Interviewer: The target is the bacterial enzyme 5-carboxymethyl-2-hydroxymuconate isomerase: MPHLTVEYSANLEGRTDLDALCAALLETVLETGLFEVGAVRVRALRADHYAIADRLPENAFIDLNLRIGKGRSAEEKKRAGEALFATAGRLLAPLFETPHFALSLEIREIDAELSWKKNAIHPRLRGK

The starting design is a 64-residue minibinder: LSRAERQLATAIREMIKSLAKILKNSEGMSPEEVLQRMRNVIDYYGNVMRSIIRKARREARRNQ

Predicted starting complex, target first:
Amino acid sequence: MPHLTVEYSANLEGRTDLDALCAALLETVLETGLFEVGAVRVRALRADHYAIADRLPENAFIDLNLRIGKGRSAEEKKRAGEALFATAGRLLAPLFETPHFALSLEIREIDAELSWKKNAIHPRLRGK
Amino acid sequence: LSRAERQLATAIREMIKSLAKILKNSEGMSPEEVLQRMRNVIDYYGNVMRSIIRKARREARRNQ
Repeated sequence: MPHLTVEYSANLEGRTDLDALCAALLETVLETGLFEVGAVRVRALRADHYAIADRLPENAFIDLNLRIGKGRSAEEKKRAGEALFATAGRLLAPLFETPHFALSLEIREIDAELSWKKNAIHPRLRGK
Repeated sequence: LSRAERQLATAIREMIKSLAKILKNSEGMSPEEVLQRMRNVIDYYGNVMRSIIRKARREARRNQ
């Protein structure tokens, strides 16, 4: 942790550069200073099947879900959420020029007793 | 049409829809503000189209 998931409706292919979005969100998470670099990952998951609001075919969504471990203050979590939402909102601003796009973000803390990790990236980035 | 051609057509269509919406909602906006919002849309979809082309070129090299 942290793991940021970008869930998106498949009709955004051709309307969004998901690689660029994932890269920008990674940079934003790292800039918060709240997380060790080797622990951070961002991924986009395509929803091939969906139904949105009034069912217009142009209706689209991006849902951001940040899963983190415990130990950060409410203020730190809110700052991270606001930074991530601002990055996504800025990069995706042109999608809001038509009234068919929804963007959301939530942060979820995981149960530490139900989390298992083995991460070889950490020793490499720490110099070991 | 190939996947890349379909995605490029989508990007162009969405760009046109967005520009038309800016014009429709331009009452009360300065000409400079209208132009800036249109530039942002054009730049955005330009980047989307470049991404589509890069992916298509990578796929073509892997199929050689």

Where do they meet?

Designer: Two binder helices lie across two neighbouring stretches of the target, one around G14 to D17 and the other around P94 to E97. Every structure and effect on binding here comes from a prediction model, and none is measured.

Interviewer: What does the binder mutation Y44N do?

Designer: It is predicted to bind far worse. Y44, on the second helix, rests against target R15, P94 and L95 and hydrogen bonds to T16 and the R15 backbone. Asparagine is probably too short to bridge these stretches, and the binder has no reliable placement.

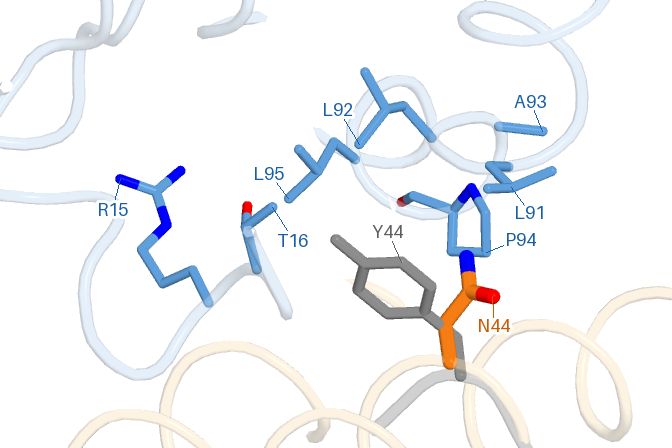
Y44N overlaid on the earlier pose, with the old side chain gray, the new one orange and target residues, including R15, T16 and P94, blue. Dashes in these pictures mark polar contacts in a single prediction; the discussion ignores those that don't recur across predictions.

Interviewer: And K17Q with V41L, again on the starting design?

Designer: The modelled interaction gets much weaker. Binder K17, on the first helix, only grazes target E58 and T98, while V41, on the second, brushes target P94 and E97. The new pose is uncertain, and such light contacts don't explain the loss or single out either mutation.

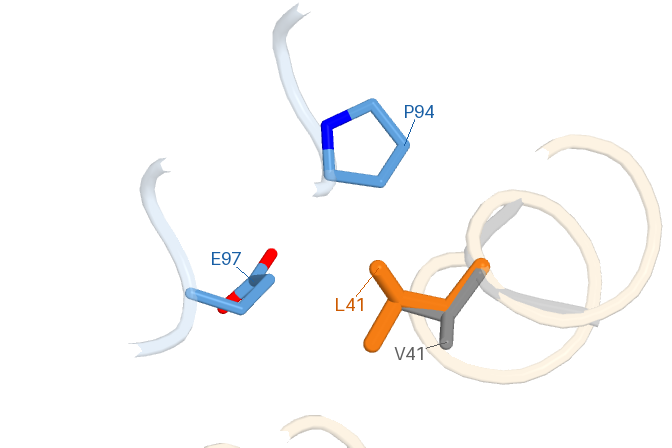
V41L overlaid on the earlier pose, beside target P94 and E97.

Interviewer: How about S18R with K21Y?

Designer: That pair is predicted to be harmful. On the first helix, S18 sits at the fringe of target P94, E97 and T98, and K21 leans on target E97. No dependable pose emerges afterwards. Crowding is plausible, but this design alone cannot separate the mutations.

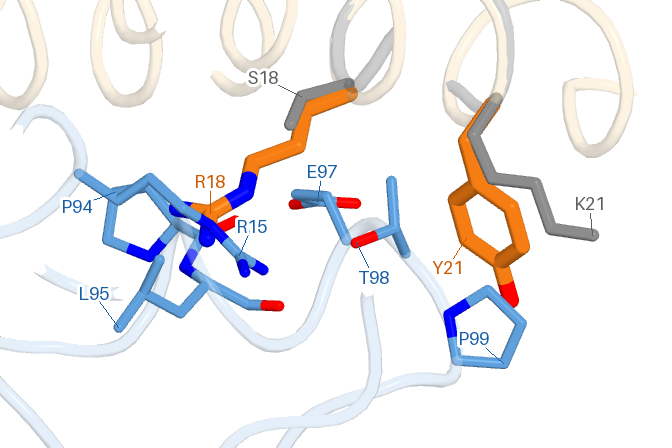
S18R and K21Y superimposed on the earlier pose, near target P94, E97 and T98.

Interviewer: What happens with K21W alone?

Designer: It is predicted to bind better. Where lysine rests only on target E97, tryptophan covers E97, T98 and P99 and hydrogen bonds to the E97 backbone. A broad ring seems to suit this loop, as proline and threonine offer nonpolar surface. This design becomes the current lead.

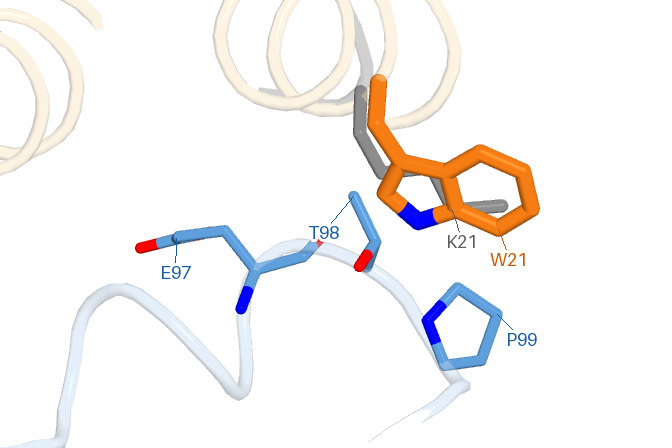
K21W beside target E97, T98 and P99.

Interviewer: With W21 carried forward, what does K17G do?

Designer: The result is inferior by the score. Both residues merely skim target T98, so the contacts don't explain it. Glycine favors a flexible backbone and may destabilize the first helix.

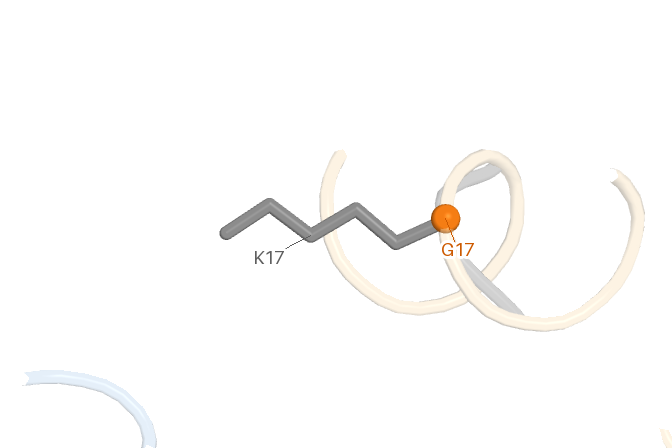
K17G, with no target residue close enough to be drawn.

Interviewer: What about A11Y on the same helix?

Designer: It is predicted to be strongly deleterious. The backbone of binder A11 hydrogen bonds to that of target G14, bringing the chains very close. With tyrosine the arrangement becomes uncertain, probably because there is no room for a large ring.

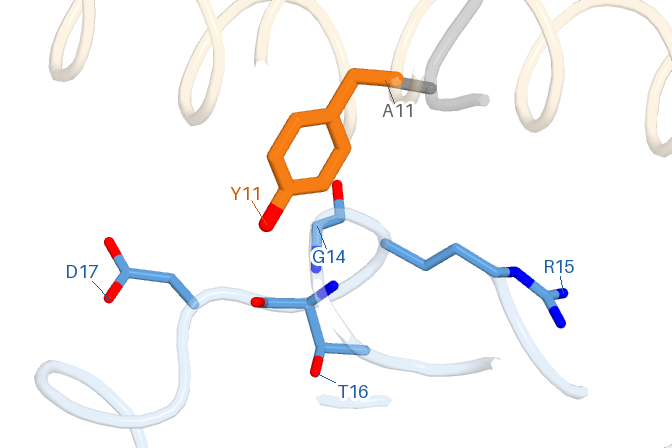
A11Y near target G14, R15, T16 and D17.

Interviewer: How do R3L and I52N fare together?

Designer: The modelled interaction gets weaker. Binder R3, early in the first helix, forms a salt bridge with target E13, though it also lies near the positive target R46. Leucine holds no lasting contact. Position 52, on the second helix, hardly reaches target G14 either way. Elsewhere, binder Q7 loses a hydrogen bond to target E13, and binder T10 and V48 come off target G14. That suggests a loosened grip on the loop, which either mutation could cause.

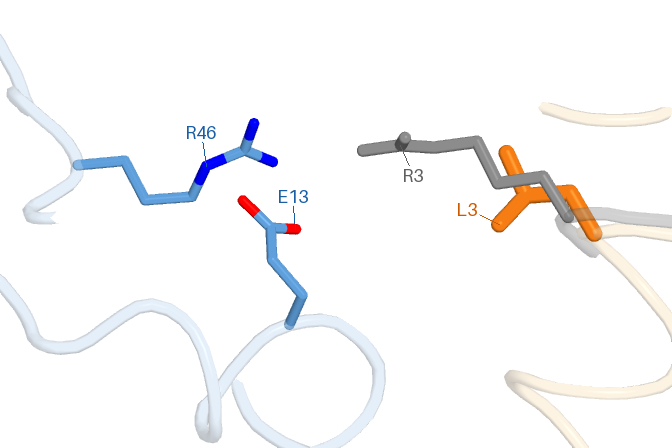
R3L with target E13 and R46.

Interviewer: Back at position 44, what does Y44D give?

Designer: This design is far inferior to the current lead by the score, and has no settled pose. Aspartate removes the ring lying against target R15, P94 and L95. Target R15 is positive, but a short acid presumably cannot replace that packing and is costly to bury beside proline and leucine.

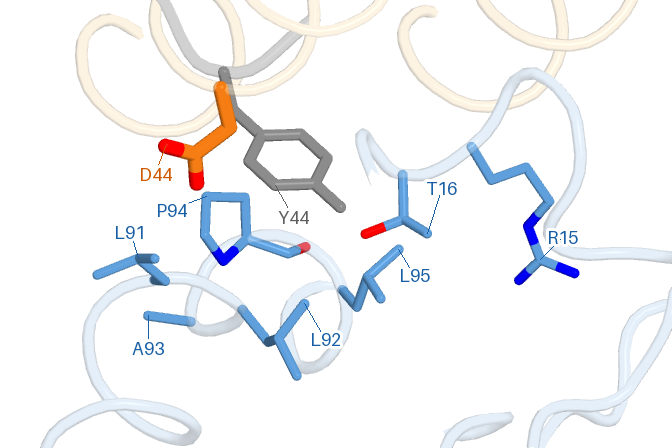
Y44D laid onto the earlier pose, among target R15, T16, P94 and L95.

Interviewer: And T10I combined with A11L?

Designer: Together they are predicted to bind much worse. Binder T10 nestles against target G14 and R15, next to the backbone hydrogen bond from binder A11, and the mutant cannot be placed reliably. Leucine may crowd position 11, as suspected for tyrosine, though isoleucine could contribute too.

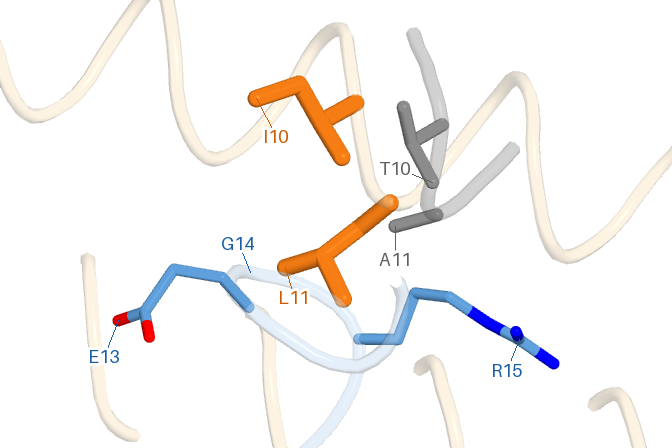
T10I and A11L facing target E13, G14 and R15.

Interviewer: What does Y44F do?

Designer: It is predicted to be very harmful. Phenylalanine keeps the ring but lacks the hydroxyl for hydrogen bonding to target T16 and the R15 backbone, and the pose becomes doubtful. Since nothing else changes, those bonds appear central to the interface.

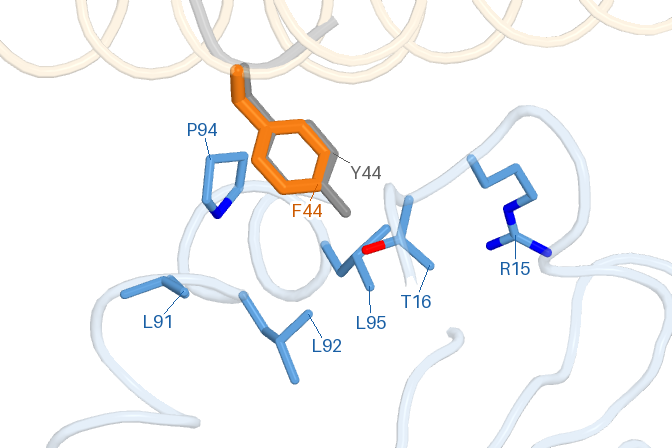
Y44F among target R15, T16, P94 and L95.

Interviewer: How does R3Q compare with the current lead?

Designer: It is predicted to be about neutral, and is not carried forward. Glutamine makes no persistent contact, giving up both the salt bridge to target E13 and the likely repulsion from target R46, which may cancel. Losing that bridge is therefore unlikely by itself to explain the outcome of R3L with I52N.

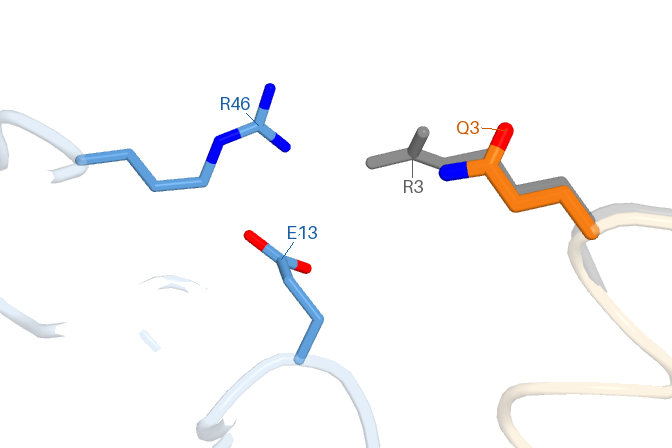
R3Q near target E13 and R46.

Interviewer: What about T10Q?

Designer: The modelled interaction gets far weaker. Threonine fits against target G14 and R15, whereas glutamine leaves no trustworthy pose. Both are polar, so I infer that threonine's compact shape matters here.

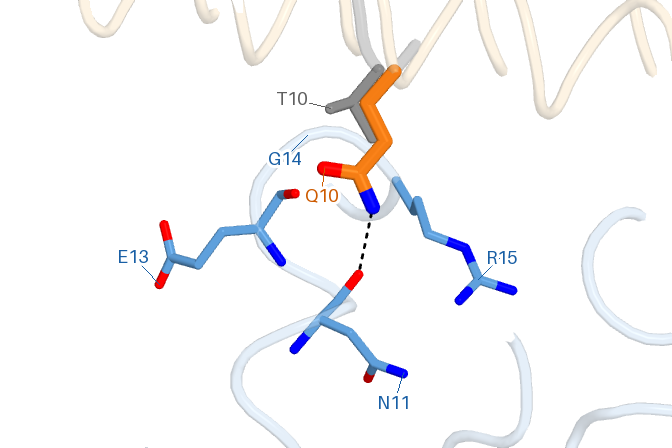
T10Q beside target N11, E13, G14 and R15.

Interviewer: And S18H with S51K?

Designer: The combination is predicted to be highly deleterious. Binder S18 lightly meets target P94, E97 and T98, while S51, on the second helix, touches and hydrogen bonds to target D17. The mutant's placement is unresolved. Either larger side chain might obstruct a spot where serine fits.

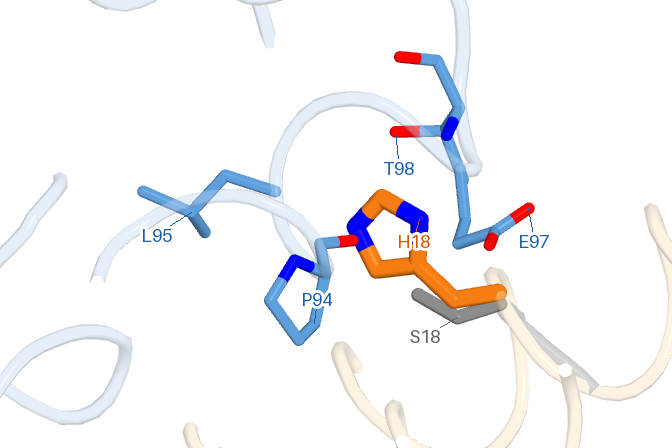
S18H set onto the earlier pose, by target P94, L95, E97 and T98.

Interviewer: What happens with W21Y?

Designer: This design is superior by the score and becomes the current lead. Tyrosine stays against target T98 and P99 but gives up the packing and hydrogen bond with target E97. Meanwhile binder K17 gains a salt bridge to target E58, so the smaller ring may let the helix settle more favorably. The earlier S18R and K21Y design differs from this one only by S18R, which points to arginine as the problem there.

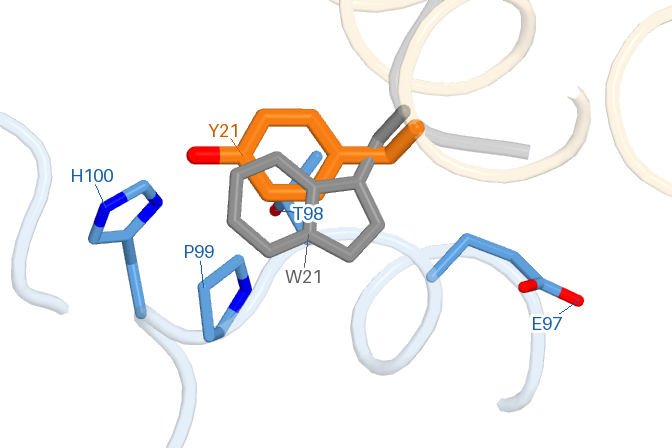
W21Y alongside target E97, T98, P99 and H100.

Interviewer: With Y21 in place, what does Q7R do?

Designer: It is predicted to bind worse. Q7, on the first helix, hydrogen bonds to target E13 and rests on G14. Arginine contacts both and forms a salt bridge with E13, but brings its charge near target R46. Binder V41 also loses its packing against target E97, while binder R3 no longer sits near R46. The new repulsion and lost packing may outweigh the gains.

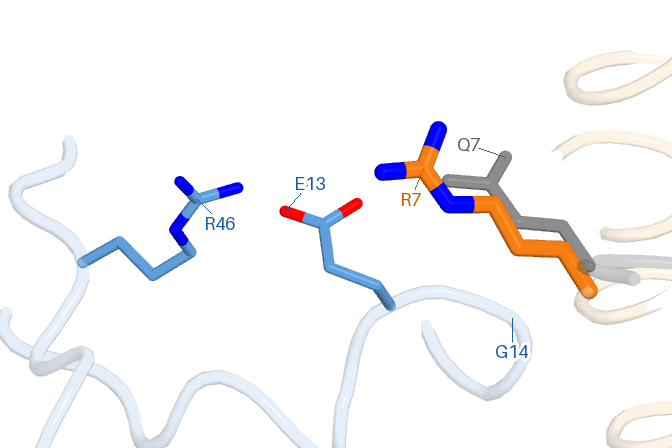
Q7R with target E13, G14 and R46.

Interviewer: How about T10K together with Y44W?

Designer: By the score, that design is greatly inferior. It alters both the threonine against target G14 and R15 and the tyrosine bonded to target R15 and T16, and no convincing pose remains. Lysine is long and tryptophan has no hydroxyl, so given the single mutations at these positions, either could be responsible.

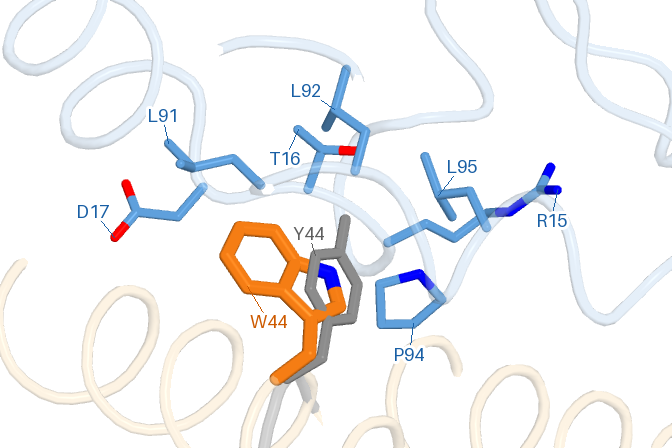
Y44W overlaid on the earlier pose, near target R15, T16, P94 and L95.

Interviewer: What does S51N give?

Designer: It is predicted to be harmful. In the current lead, serine simply rests against target D17. Asparagine keeps that contact and adds a hydrogen bond, but the salt bridge from binder K17 to target E58 disappears. A local gain may shift the binder enough to cost a contact on its other helix.

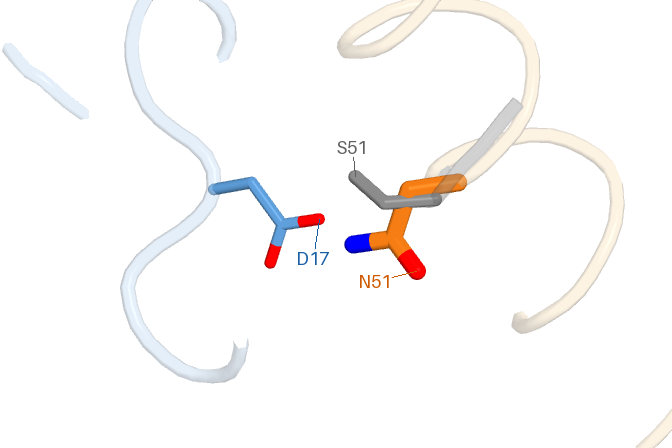
S51N next to target D17.

Interviewer: And A11S with E14W?

Designer: The modelled interaction gets stronger, and both mutations are kept. Binder S11 remains small and, like alanine, hydrogen bonds to the backbone of target G14. Binder E14, on the first helix, has a salt bridge and packing with target R15, while tryptophan gives up the bridge and spreads over target R15, E58 and T98. That wider coverage plausibly helps, but neither mutation appears alone, so the credit cannot be divided.

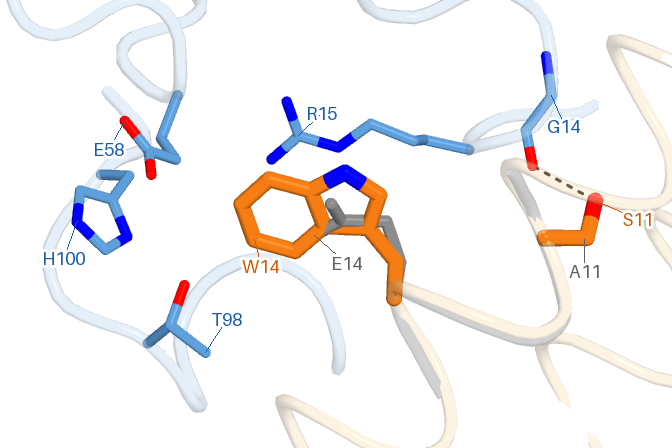
E14W and A11S with target G14, R15, E58 and T98.

Interviewer: Which design is best overall?

Designer: The one carrying A11S, E14W and K21Y relative to the start. It is predicted to bind far better than the starting design, with a confidently modelled interface: LSRAERQLATSIRWMIKSLAYILKNSEGMSPEEVLQRMRNVIDYYGNVMRSIIRKARREARRNQ

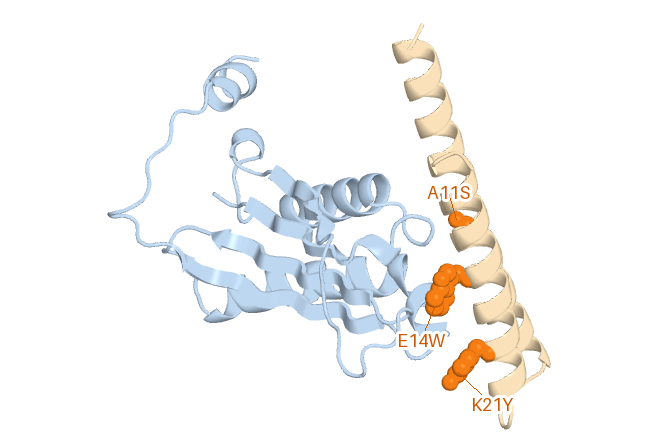
The whole final complex, with the target pale blue, the binder pale orange and side chains that differ from the start as orange spheres.

Interviewer: So what does this target want from a binder?

Designer: The predictions favor a close fit around target G14, R15 and T16. Binder position 44 calls for tyrosine, apparently for both its ring and its hydroxyl, with binder Y45 and V48 packing alongside. Position 10 favors threonine, and position 11 a small residue such as serine or alanine.

Toward target T98 and P99, they favor an aromatic ring at binder position 21, with tyrosine ahead of tryptophan and both ahead of lysine. Binder W14, favored together with S11, spans target R15 and T98. Around this centre, binder K17, R37 and K55 form salt bridges with target E58, E97 and D19, respectively.

The predictions argue against replacing binder Y44 or T10, adding bulk at positions 11, 18 or 51, putting glycine at 17, or placing arginine at 7 near target R46. An extra hydrogen bond or salt bridge is not enough for a predicted gain when other contacts suffer.